Q: The target is a glutaredoxin family protein, and the binder is a nanobody. What are the two sequences, and what kind of evidence is this?

A: Residues are numbered sequentially along each chain as shown.

Target: MPNITLTLIGKPSCHLCDDARLVVNDVVAQLHSADSPAIDPGVSRLIVRELSIETDRALFDEYWEQIPVLLINGKVHNFWRIDPVRLTNSLKELL

Starting nanobody: QVQLQESGGGLVQAGGSLRLSCAGSGRTDGIATMAWFRQAPGKEREFVSSIWILLGRTVYRDSVKGRFTIARDNAANAVYLQMNSLKPEDTAVYYCAAREFGRNYDYWGQGTQVTVSS

The predicted pose of the binder on its target:
Amino acid sequence: MPNITLTLIGKPSCHLCDDARLVVNDVVAQLHSADSPAIDPGVSRLIVRELSIETDRALFDEYWEQIPVLLINGKVHNFWRIDPVRLTNSLKELL
Amino acid sequence: QVQLQESGGGLVQAGGSLRLSCAGSGRTDGIATMAWFRQAPGKEREFVSSIWILLGRTVYRDSVKGRFTIARDNAANAVYLQMNSLKPEDTAVYYCAAREFGRNYDYWGQGTQVTVSS
Repeated sequence: MPNITLTLIGKPSCHLCDDARLVVNDVVAQLHSADSPAIDPGVSRLIVRELSIETDRALFDEYWEQIPVLLINGKVHNFWRIDPVRLTNSLKELL
Repeated sequence: QVQLQESGGGLVQAGGSLRLSCAGSGRTDGIATMAWFRQAPGKEREFVSSIWILLGRTVYRDSVKGRFTIARDNAANAVYLQMNSLKPEDTAVYYCAAREFGRNYDYWGQGTQVTVSS
């Protein structure tokens, strides 16, 4: 099974970004627990990474008005507030 | 806000069964997890079981695995704790709790007493 990469684009000192991080981490933790039985170590599932518009000019130019932005495998999933139900359903379709 | 109301506590002999209910009301559509905690006299409140509402994934304290079952009723925004093979050490006030996505448990019921006699 291929990796599913969630990229959260934001900046430090951003209330909406902090809220989004907490929601994404909660959903991922719950899905990981539900899928934890007996999967080969070589079958990576959900990878979460964060990027900042403050340290990447291209990200700033593209997303500065829209942060936080959540990408799933490079494709925009949500801007600003993360809907945990929609996120869960999208990830279930990829798992 | 979310309000939680427990019911179903009581006195039961060791080896017996009880079913606790927790009904949620108010703004329940943001609730990620509902859980049961318990507190015996002179002890700290301890986790018993939880259920992630969206997918029904359950977690149990080791000492209750195989004896207790948590379940949800999505239509009623309620959770149940079926407690079988009860032991005197299960005697406690049982609390229903709920948390929103990305948050800690901020919503608590008032508790229901469970007493297991020898």

The structures and the binding outcomes discussed here are all computed by models, and none of them should be taken as a laboratory measurement.

Q: The first round makes two substitutions in CDR2 of the nanobody: valine in place of Leu55 and lysine in place of Arg57. How does the pair compare with the starting design?

A: The predicted effect is neutral, so the starting design remains the baseline. There, the binder's Leu55 packs against the target's Thr88 and Lys92, and Arg57 against Ser33. In the variant the pose shifts: Val55 meets Gln30, Leu31 and Ser36, while Lys57 stays on Ser33. Both swaps are conservative, one greasy side chain for another and one positive charge for another, which probably explains the small effect.

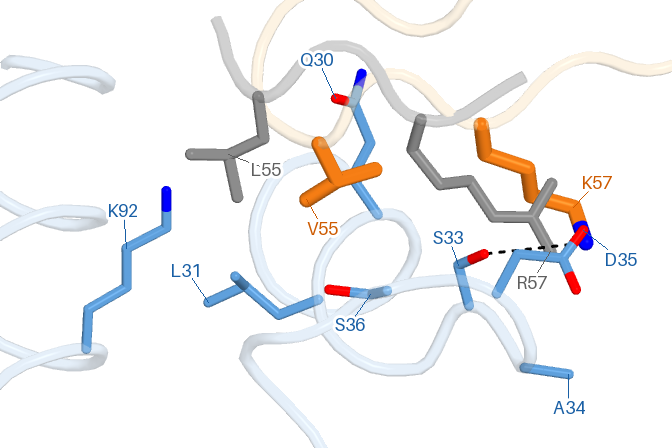
Valine in place of the binder's Leu55 and lysine in place of Arg57, with old side chains gray, new ones orange and target residues blue, including Gln30, Leu31, Ser33 and Lys92. In every panel, a dashed line is a polar contact in that particular model; some don't hold up in repeat predictions, and the text doesn't count them.

Q: The next round puts tyrosine in place of Leu55, phenylalanine in place of Gly102 and glutamate in place of Arg103. The last two sit in CDR3. What is the result?

A: This triple underperforms the baseline in silico, by a plain margin, and is not kept. In the baseline, the backbone of Gly102 hydrogen-bonds to the target's Asp26, and Arg103 has no steady contact. The model gives no dependable pose for the variant, so its new contacts can't be read. One plausible factor is charge, since Glu103 adds a negative group to a loop that lies against the acidic Asp26. The round can't separate that from the other two changes.

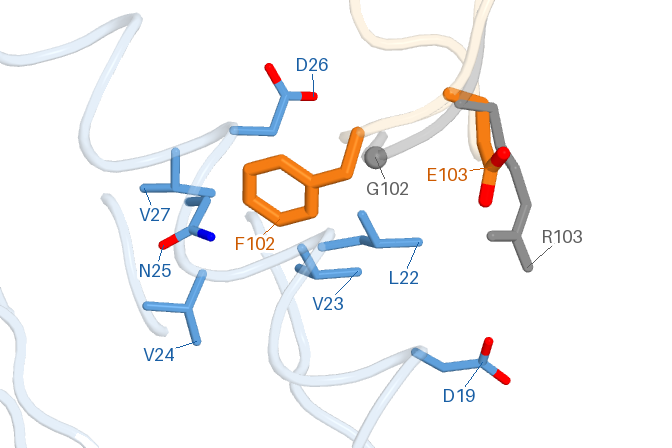
Phenylalanine in place of Gly102 and glutamate in place of Arg103, laid onto the earlier design's pose near the target's Asp26, Val23 and Val27.

Q: Now valine in place of Leu55 and lysine in place of Arg57 return, joined by serine in place of Asn104 in CDR3. Does the trio move the prediction?

A: No, it ranks level with the baseline, which stays as it was. Residue 104 has no steady target contact as either asparagine or serine. Val55 packs on Gln30, Leu31 and Ser33, and Lys57 only grazes Ser33. Elsewhere the shifted pose trades contacts: Phe101 gains Asp26 and Gln30, while Trp52 loses Leu31 and Leu54 loses Val85. Those gains and losses may roughly cancel.

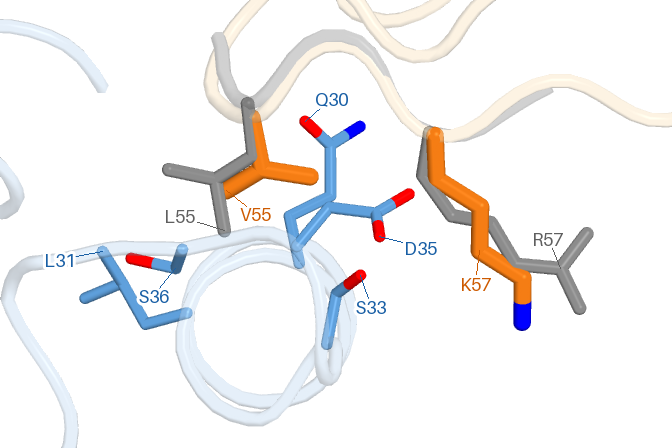
Valine in place of Leu55 and lysine in place of Arg57, with the old binder laid onto the new pose, beside the target's Gln30, Leu31 and Ser33.

Q: This round combines valine in place of Thr33, in CDR1, with lysine in place of Arg57. How does it fare?

A: Predicted affinity increases by a large margin, so Val33 and Lys57 are carried forward into a new baseline. The direct contacts don't account for it. Residue 33 touches nothing steadily before or after, and Lys57 makes only slight contact with Gln30 and His32. What does change is the pose: Trp52 and Phe101 now both pack on Asp26, and Leu55 reaches Gln30. Lysine at 57 was neutral in earlier company, so Val33 may matter indirectly, but no variant tests it alone.

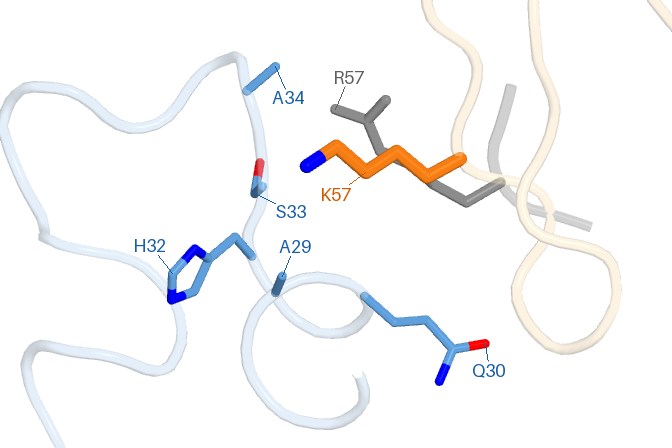
Lysine in place of Arg57, near the target's Ala29, Gln30, His32 and Ser33.

Q: From the updated baseline, methionine goes in place of Leu54 in CDR2, and glycine in place of Arg99 in CDR3. What follows?

A: The pair is predicted to bind far more weakly, and the baseline stands. Leu54 packs on the target's Val85 and Thr88, while Arg99 forms a salt bridge with Asp26. The variant has no pose firm enough to show what replaces them. Glycine has no side chain and so can't supply the lost charge, which is a likely part of the problem. Methionine's share is unknown.

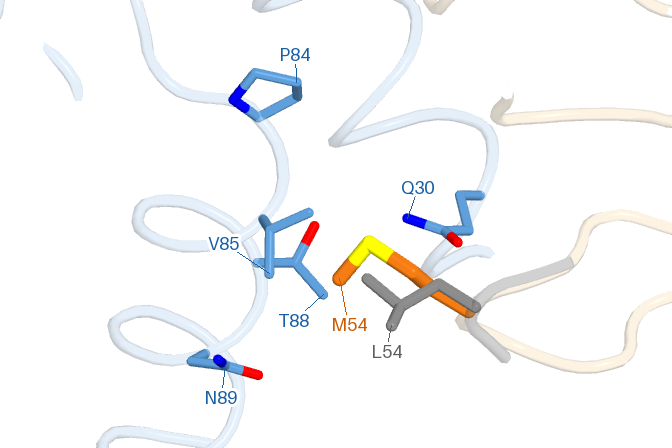
Methionine in place of Leu54, laid onto the earlier design's pose beside the target's Val85, Thr88 and Gln30.

Q: Three substitutions come next: threonine in place of Trp52, glutamine in place of Phe101 and asparagine in place of Gly102. What do the predictions say?

A: The predicted effect is strongly negative, and none is kept. Trp52 packs on Asp26, Ala29 and Gln30; Phe101 covers Asp26, Val27, Gln30 and Pro84; Gly102 bonds to Asp26 through its backbone. The model can't place the variant reliably. Two aromatic side chains give way to smaller or more polar ones, so lost hydrophobic surface is a reasonable suspect, though the round doesn't apportion blame.

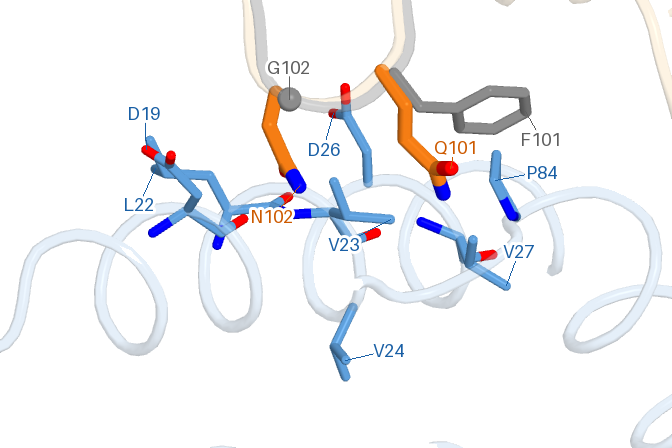
Glutamine in place of Phe101 and asparagine in place of Gly102, laid onto the earlier design's pose near the target's Asp26, Val27 and Pro84.

Q: What about proline in place of Asp29 in CDR1, phenylalanine in place of Leu54 and threonine in place of Phe101?

A: This set falls far below the baseline in silico and is dropped. Asp29 has no steady contact with the target, so the contacts give no direct reason for proline to matter. The other two positions do touch it, Leu54 at Val85 and Thr88, and Phe101 across Asp26, Val27, Gln30 and Pro84. Threonine is much smaller than phenylalanine and not aromatic, which probably costs packing, but no trustworthy pose confirms it.

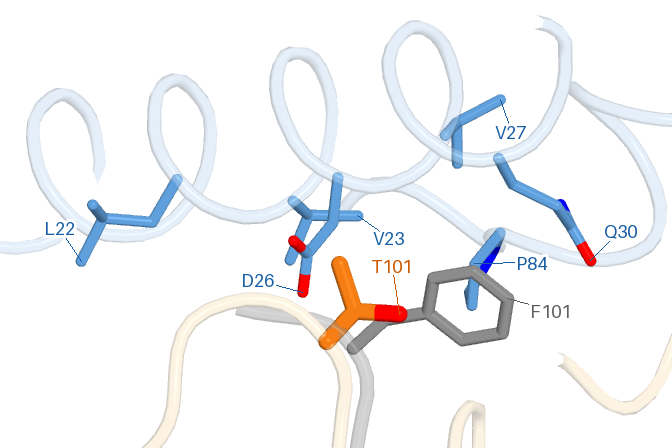
Threonine in place of Phe101, laid onto the earlier design's pose beside the target's Asp26, Val27, Gln30 and Pro84.

Q: Next, valine takes the place of Trp52 and arginine the place of Leu55. Where does that pair land?

A: It is predicted to bind much more weakly, so the baseline is unchanged. There, Leu55 hydrogen-bonds to Gln30 through its backbone and packs on Gln30, Leu31, Thr88 and Lys92. Arginine would bring a positive charge close to the target's own Lys92, a likely mismatch. Valine also offers far less surface than tryptophan. With no settled pose, the two effects can't be told apart.

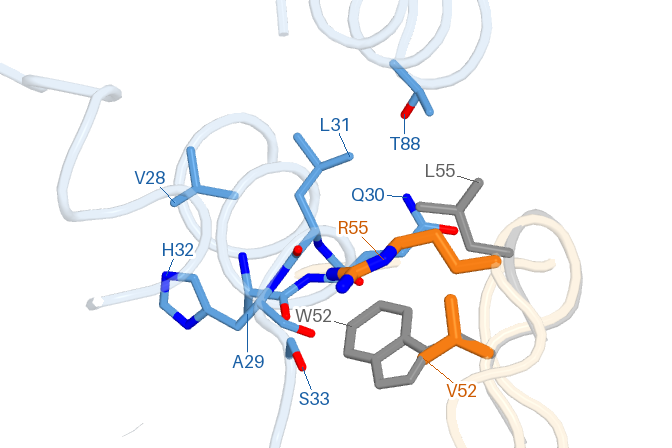
Arginine in place of Leu55 and valine in place of Trp52, laid onto the earlier design's pose near the target's Ala29, Gln30, Leu31 and Thr88.

Q: Glutamate in place of Leu54 is then paired with lysine in place of Arg99. What is the outcome?

A: Predicted affinity decreases sharply, and neither substitution is carried forward. Lysine keeps the positive charge that Arg99 uses against Asp26, so it looks the milder change. Glutamate puts a charged group where leucine packed on Val85 and Thr88, and that loss of hydrophobic character is the likelier cause. The pose is too uncertain to show whether the salt bridge survives.

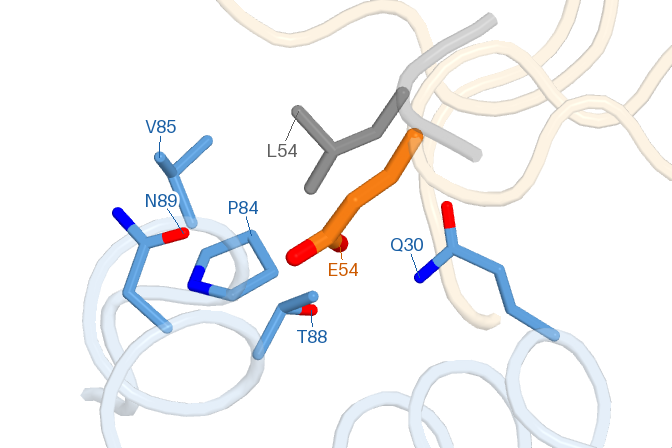
Glutamate in place of Leu54, laid onto the earlier design's pose beside the target's Val85, Thr88 and Gln30.

Q: Tyrosine in place of Leu55 comes back, this time with alanine in place of Gly102. Does the new partner change the picture?

A: The pair underperforms in silico by a wide margin, and the baseline holds. Tyrosine is bulkier than Leu55 and carries a polar hydroxyl. Alanine adds only a methyl group at 102, but even that might disturb a glycine whose backbone bonds to Asp26. Either change could be responsible, and the model offers no confident arrangement to decide between them.

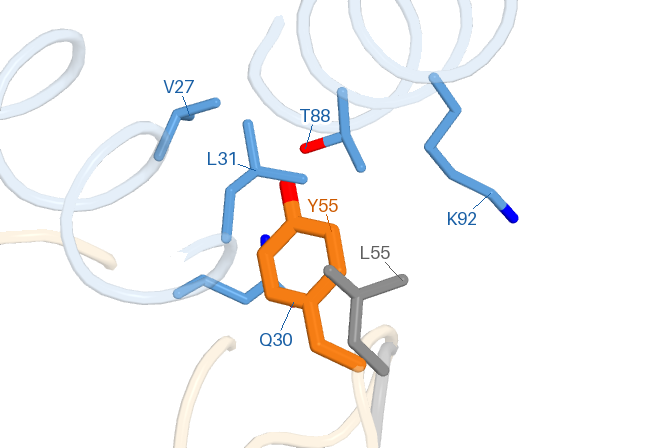
Tyrosine in place of Leu55, laid onto the earlier design's pose near the target's Gln30, Leu31, Thr88 and Lys92.

Q: The following round uses tryptophan in place of Leu55, asparagine in place of Arg99 and isoleucine in place of Phe101. How does it rank?

A: Far lower than the baseline, with a strongly negative predicted effect, so nothing is kept. Asparagine is neutral and can't maintain the salt bridge that Arg99 makes with Asp26, which is the clearest likely loss. Isoleucine stays hydrophobic but lacks the aromatic ring of Phe101, and tryptophan is much larger than Leu55. No reliable pose emerges to weigh the three.

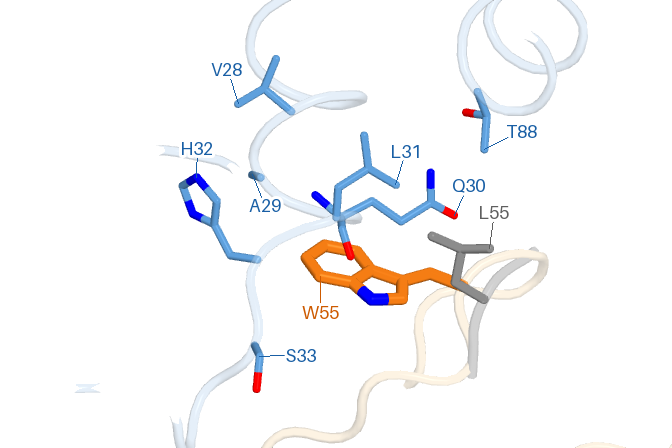
Tryptophan in place of Leu55, laid onto the earlier design's pose beside the target's Gln30, Leu31, His32 and Thr88.

Q: Histidine in place of Leu55 and valine in place of Phe101 are tried together. What is predicted?

A: Much weaker binding is predicted, and the baseline remains. Histidine is more polar than the leucine that packs on Gln30, Leu31, Thr88 and Lys92. Valine is hydrophobic but smaller than Phe101 and has no ring, so it probably covers less of Val27 and Pro84. The model doesn't resolve the variant's interface, leaving the individual costs open.

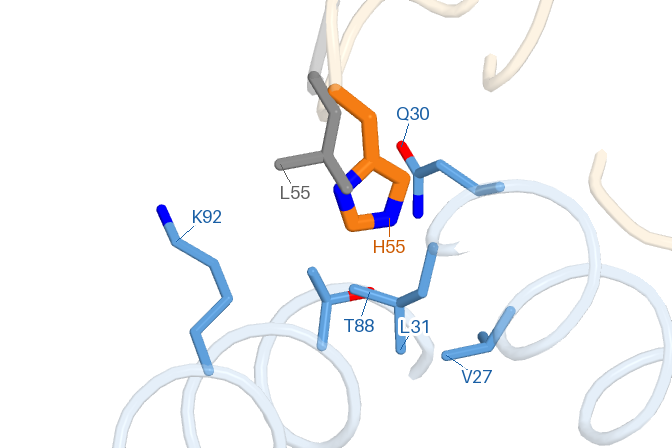
Histidine in place of Leu55, laid onto the earlier design's pose near the target's Gln30, Leu31, Thr88 and Lys92.

Q: Now tyrosine in place of Leu54, phenylalanine in place of Leu55 and threonine in place of Gly102. Do the two aromatics suit this site?

A: Not in this combination: predicted affinity drops by a large margin, and all three are left behind. Leu54 and Leu55 are neighbors that already pack on the target, at Val85 and Thr88 for the first and at Gln30, Leu31, Thr88 and Lys92 for the second. Two larger rings may be too bulky there. Threonine also replaces the glycine bonded to Asp26, so the aromatics can't be blamed alone, and the pose is unclear.

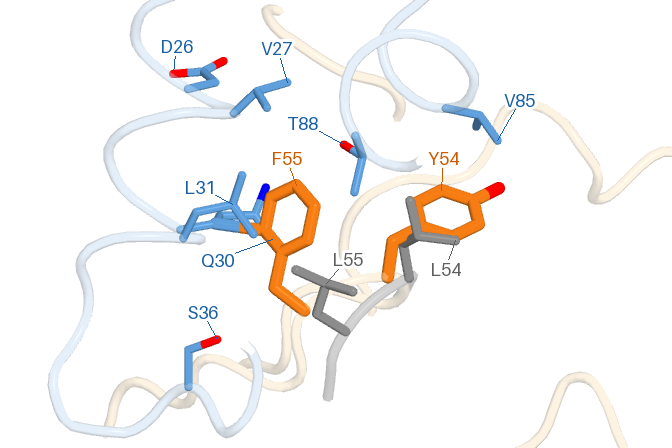
Phenylalanine in place of Leu55 and tyrosine in place of Leu54, near the target's Gln30, Leu31, Val85 and Thr88.

Q: Threonine in place of Leu55 is next, alongside asparagine in place of Gly102. What happens?

A: This version is predicted to bind far more weakly than the baseline, which is retained. Threonine is smaller and more polar than leucine, so it likely packs less well at 55. Asparagine adds a polar side chain where Gly102 has none. The earlier round with Asn102 also failed in silico, but it too had partners, and here again no dependable pose is available.

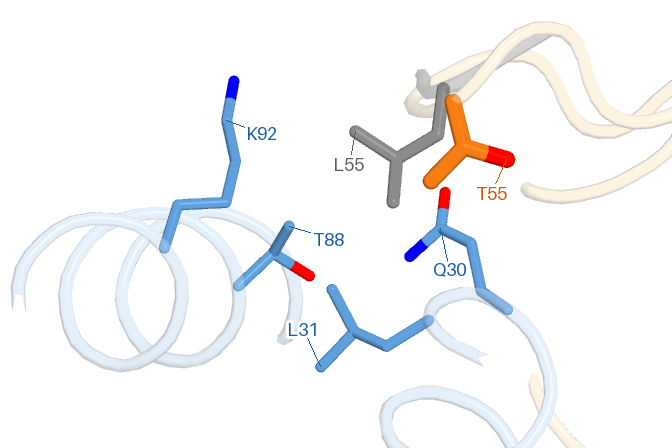
Threonine in place of Leu55, laid onto the earlier design's pose beside the target's Gln30, Leu31, Thr88 and Lys92.

Q: Another triple: valine in place of Leu55, lysine in place of Arg99 and serine in place of Asn104. What is its effect?

A: It plainly outperforms the baseline in silico, so Val55, Lys99 and Ser104 join Val33 and Lys57 in the new baseline. Lys99 keeps the salt bridge with Asp26, as its matching charge would suggest. Val55 makes fewer contacts than leucine, holding only Gln30, and Ser104 touches nothing steadily. Meanwhile the side chain of Lys57 gains a hydrogen bond to the backbone of Ala29. That may help, but the gain can't be assigned to any one substitution.

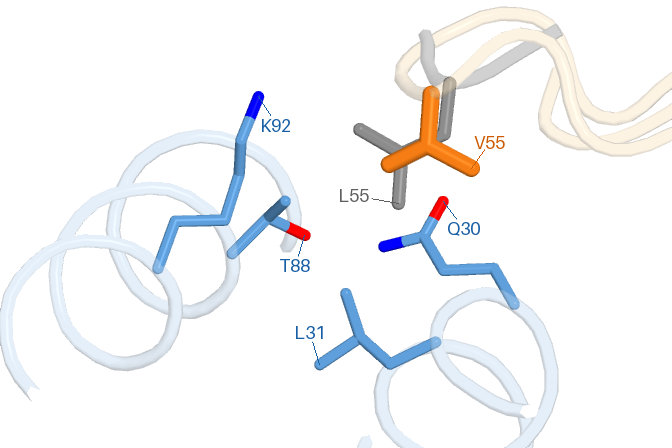
Valine in place of Leu55, near the target's Gln30, Leu31, Thr88 and Lys92.

Q: Starting from that baseline, glutamine replaces Trp52, threonine replaces Lys57 and methionine replaces Arg103. How do they do?

A: The predicted effect is strongly negative, and the baseline stays. Lys57 now hydrogen-bonds through its side chain to the backbone of Ala29 and His32, and packs on Gln30. Threonine is shorter and uncharged, so it probably can't do the same job. Glutamine also gives up the aromatic surface of Trp52, whereas Arg103 only brushes Asp26. The uncertain pose leaves their shares unsettled.

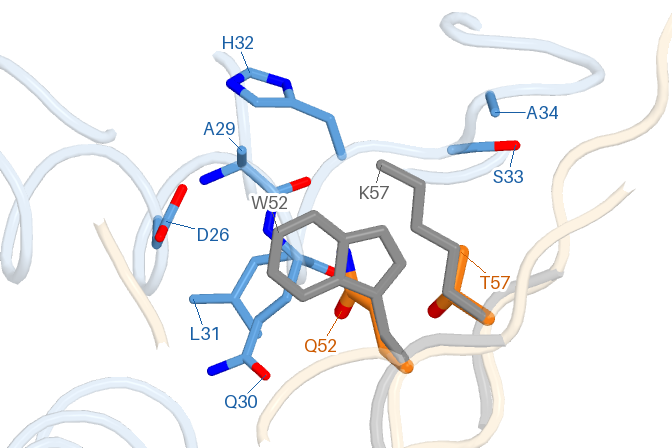
Glutamine in place of Trp52 and threonine in place of Lys57, laid onto the earlier design's pose beside the target's Asp26, Ala29, Gln30 and His32.

Q: In CDR3, tyrosine goes in place of Lys99 and glycine in place of Phe101. What do the predictions show?

A: The pair falls far short of the baseline in silico and is rejected. Tyrosine lacks the positive charge that lets Lys99 pair with Asp26, and glycine removes the whole side chain that packs on Asp26, Val27, Gln30 and Pro84. Both losses probably matter, although the model finds no firm pose and the round doesn't separate them.

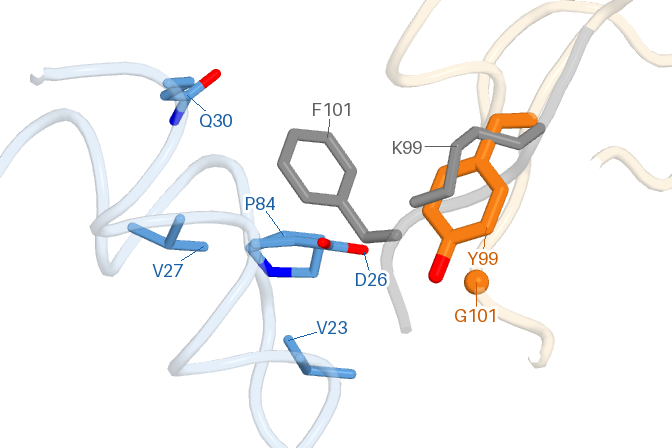
Glycine in place of Phe101 and tyrosine in place of Lys99, laid onto the earlier design's pose near the target's Asp26, Val27, Gln30 and Pro84.

Q: Then histidine in place of Val55, asparagine in place of Lys57 and tryptophan in place of Phe101. Is a larger ring at 101 accepted?

A: Not in this company: predicted affinity decreases by a large margin, and the baseline is kept. Tryptophan is aromatic like Phe101 but larger, so it may not fit the same space. Asparagine is shorter than Lys57 and uncharged, and histidine is more polar than Val55. Any of these could contribute, and without a trustworthy pose the ring can't be judged by itself.

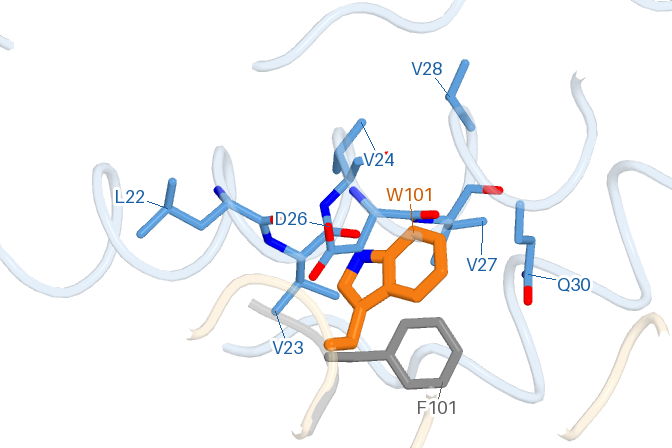
Tryptophan in place of Phe101, laid onto the earlier design's pose beside the target's Val23, Asp26, Val27 and Gln30.

Q: One more round: lysine in place of Trp52, leucine in place of Val55 and asparagine in place of Gly102. Where does it end up?

A: It is predicted to bind far more weakly, so the baseline is unchanged. Leucine at 55 merely restores a residue that an earlier baseline carried, which makes it a less likely culprit. Lysine swaps the broad aromatic surface of Trp52, packed on Asp26, Ala29 and Gln30, for a flexible charged chain, probably a poor exchange. Asn102 may add to the harm, but the unresolved pose can't show how much.

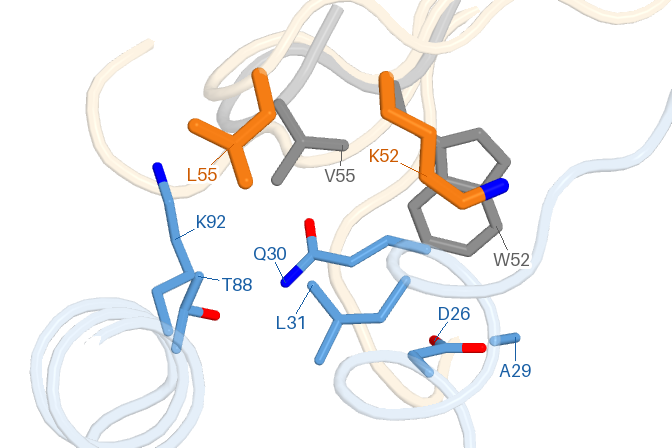
Lysine in place of Trp52 and leucine in place of Val55, laid onto the earlier design's pose near the target's Asp26, Ala29, Gln30 and Thr88.

Q: Which design is the overall best, and how does it differ from the start?

A: It is the baseline carrying Val33, Val55, Lys57, Lys99 and Ser104. It is predicted to bind much more tightly than the starting design, with moderate confidence in the modelled interface.

Best design: QVQLQESGGGLVQAGGSLRLSCAGSGRTDGIAVMAWFRQAPGKEREFVSSIWILVGKTVYRDSVKGRFTIARDNAANAVYLQMNSLKPEDTAVYYCAAKEFGRSYDYWGQGTQVTVSS

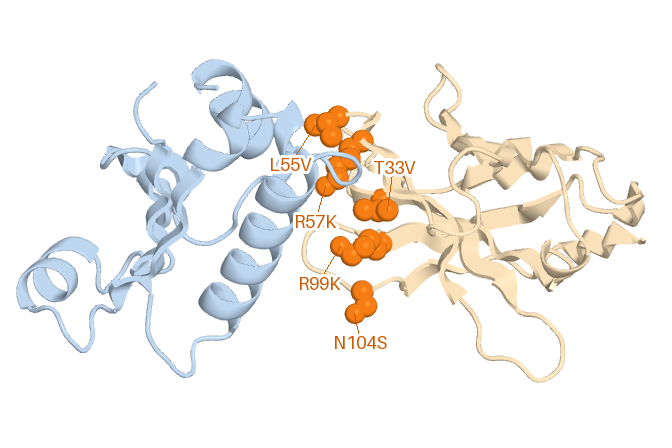
The whole modelled complex, with the target pale blue, the nanobody pale orange and the side chains that differ from the start shown as orange spheres.

Q: What does this target seem to want from a binder?

A: The predictions favor a positive charge at 99 to pair with the target's Asp26. Arginine and lysine both form that salt bridge, while the sets with glycine, asparagine or tyrosine there all fare badly. They also favor glycine at 102, whose backbone bonds to the same Asp26; every set that replaces it loses ground.

Around that anchor, the favored side chains are hydrophobic. Trp52 lies on Asp26, Ala29 and Gln30, and Phe101 on Asp26, Val27, Gln30 and Pro84. Sets with smaller, polar or charged residues at 52 do poorly, as do those with any replacement at 101, even tryptophan. Leu54 suits Val85 and Thr88, and no set that changes it holds up. At 55, a compact hydrophobic residue looks best: leucine and valine are both accepted, while sets with larger, polar or charged residues lose.

At 57, lysine is favored in the best design, where its side chain reaches the backbone of Ala29 and His32. Val33 and Ser104 come along without steady contacts, so their value remains unexplained.

What to avoid, then, is losing the positive charge at 99, adding a side chain at 102, or trading away the hydrophobic surface at 52, 54 and 101. These lessons carry some doubt, because every round changed at least two residues and most of the losing variants had no reliable pose.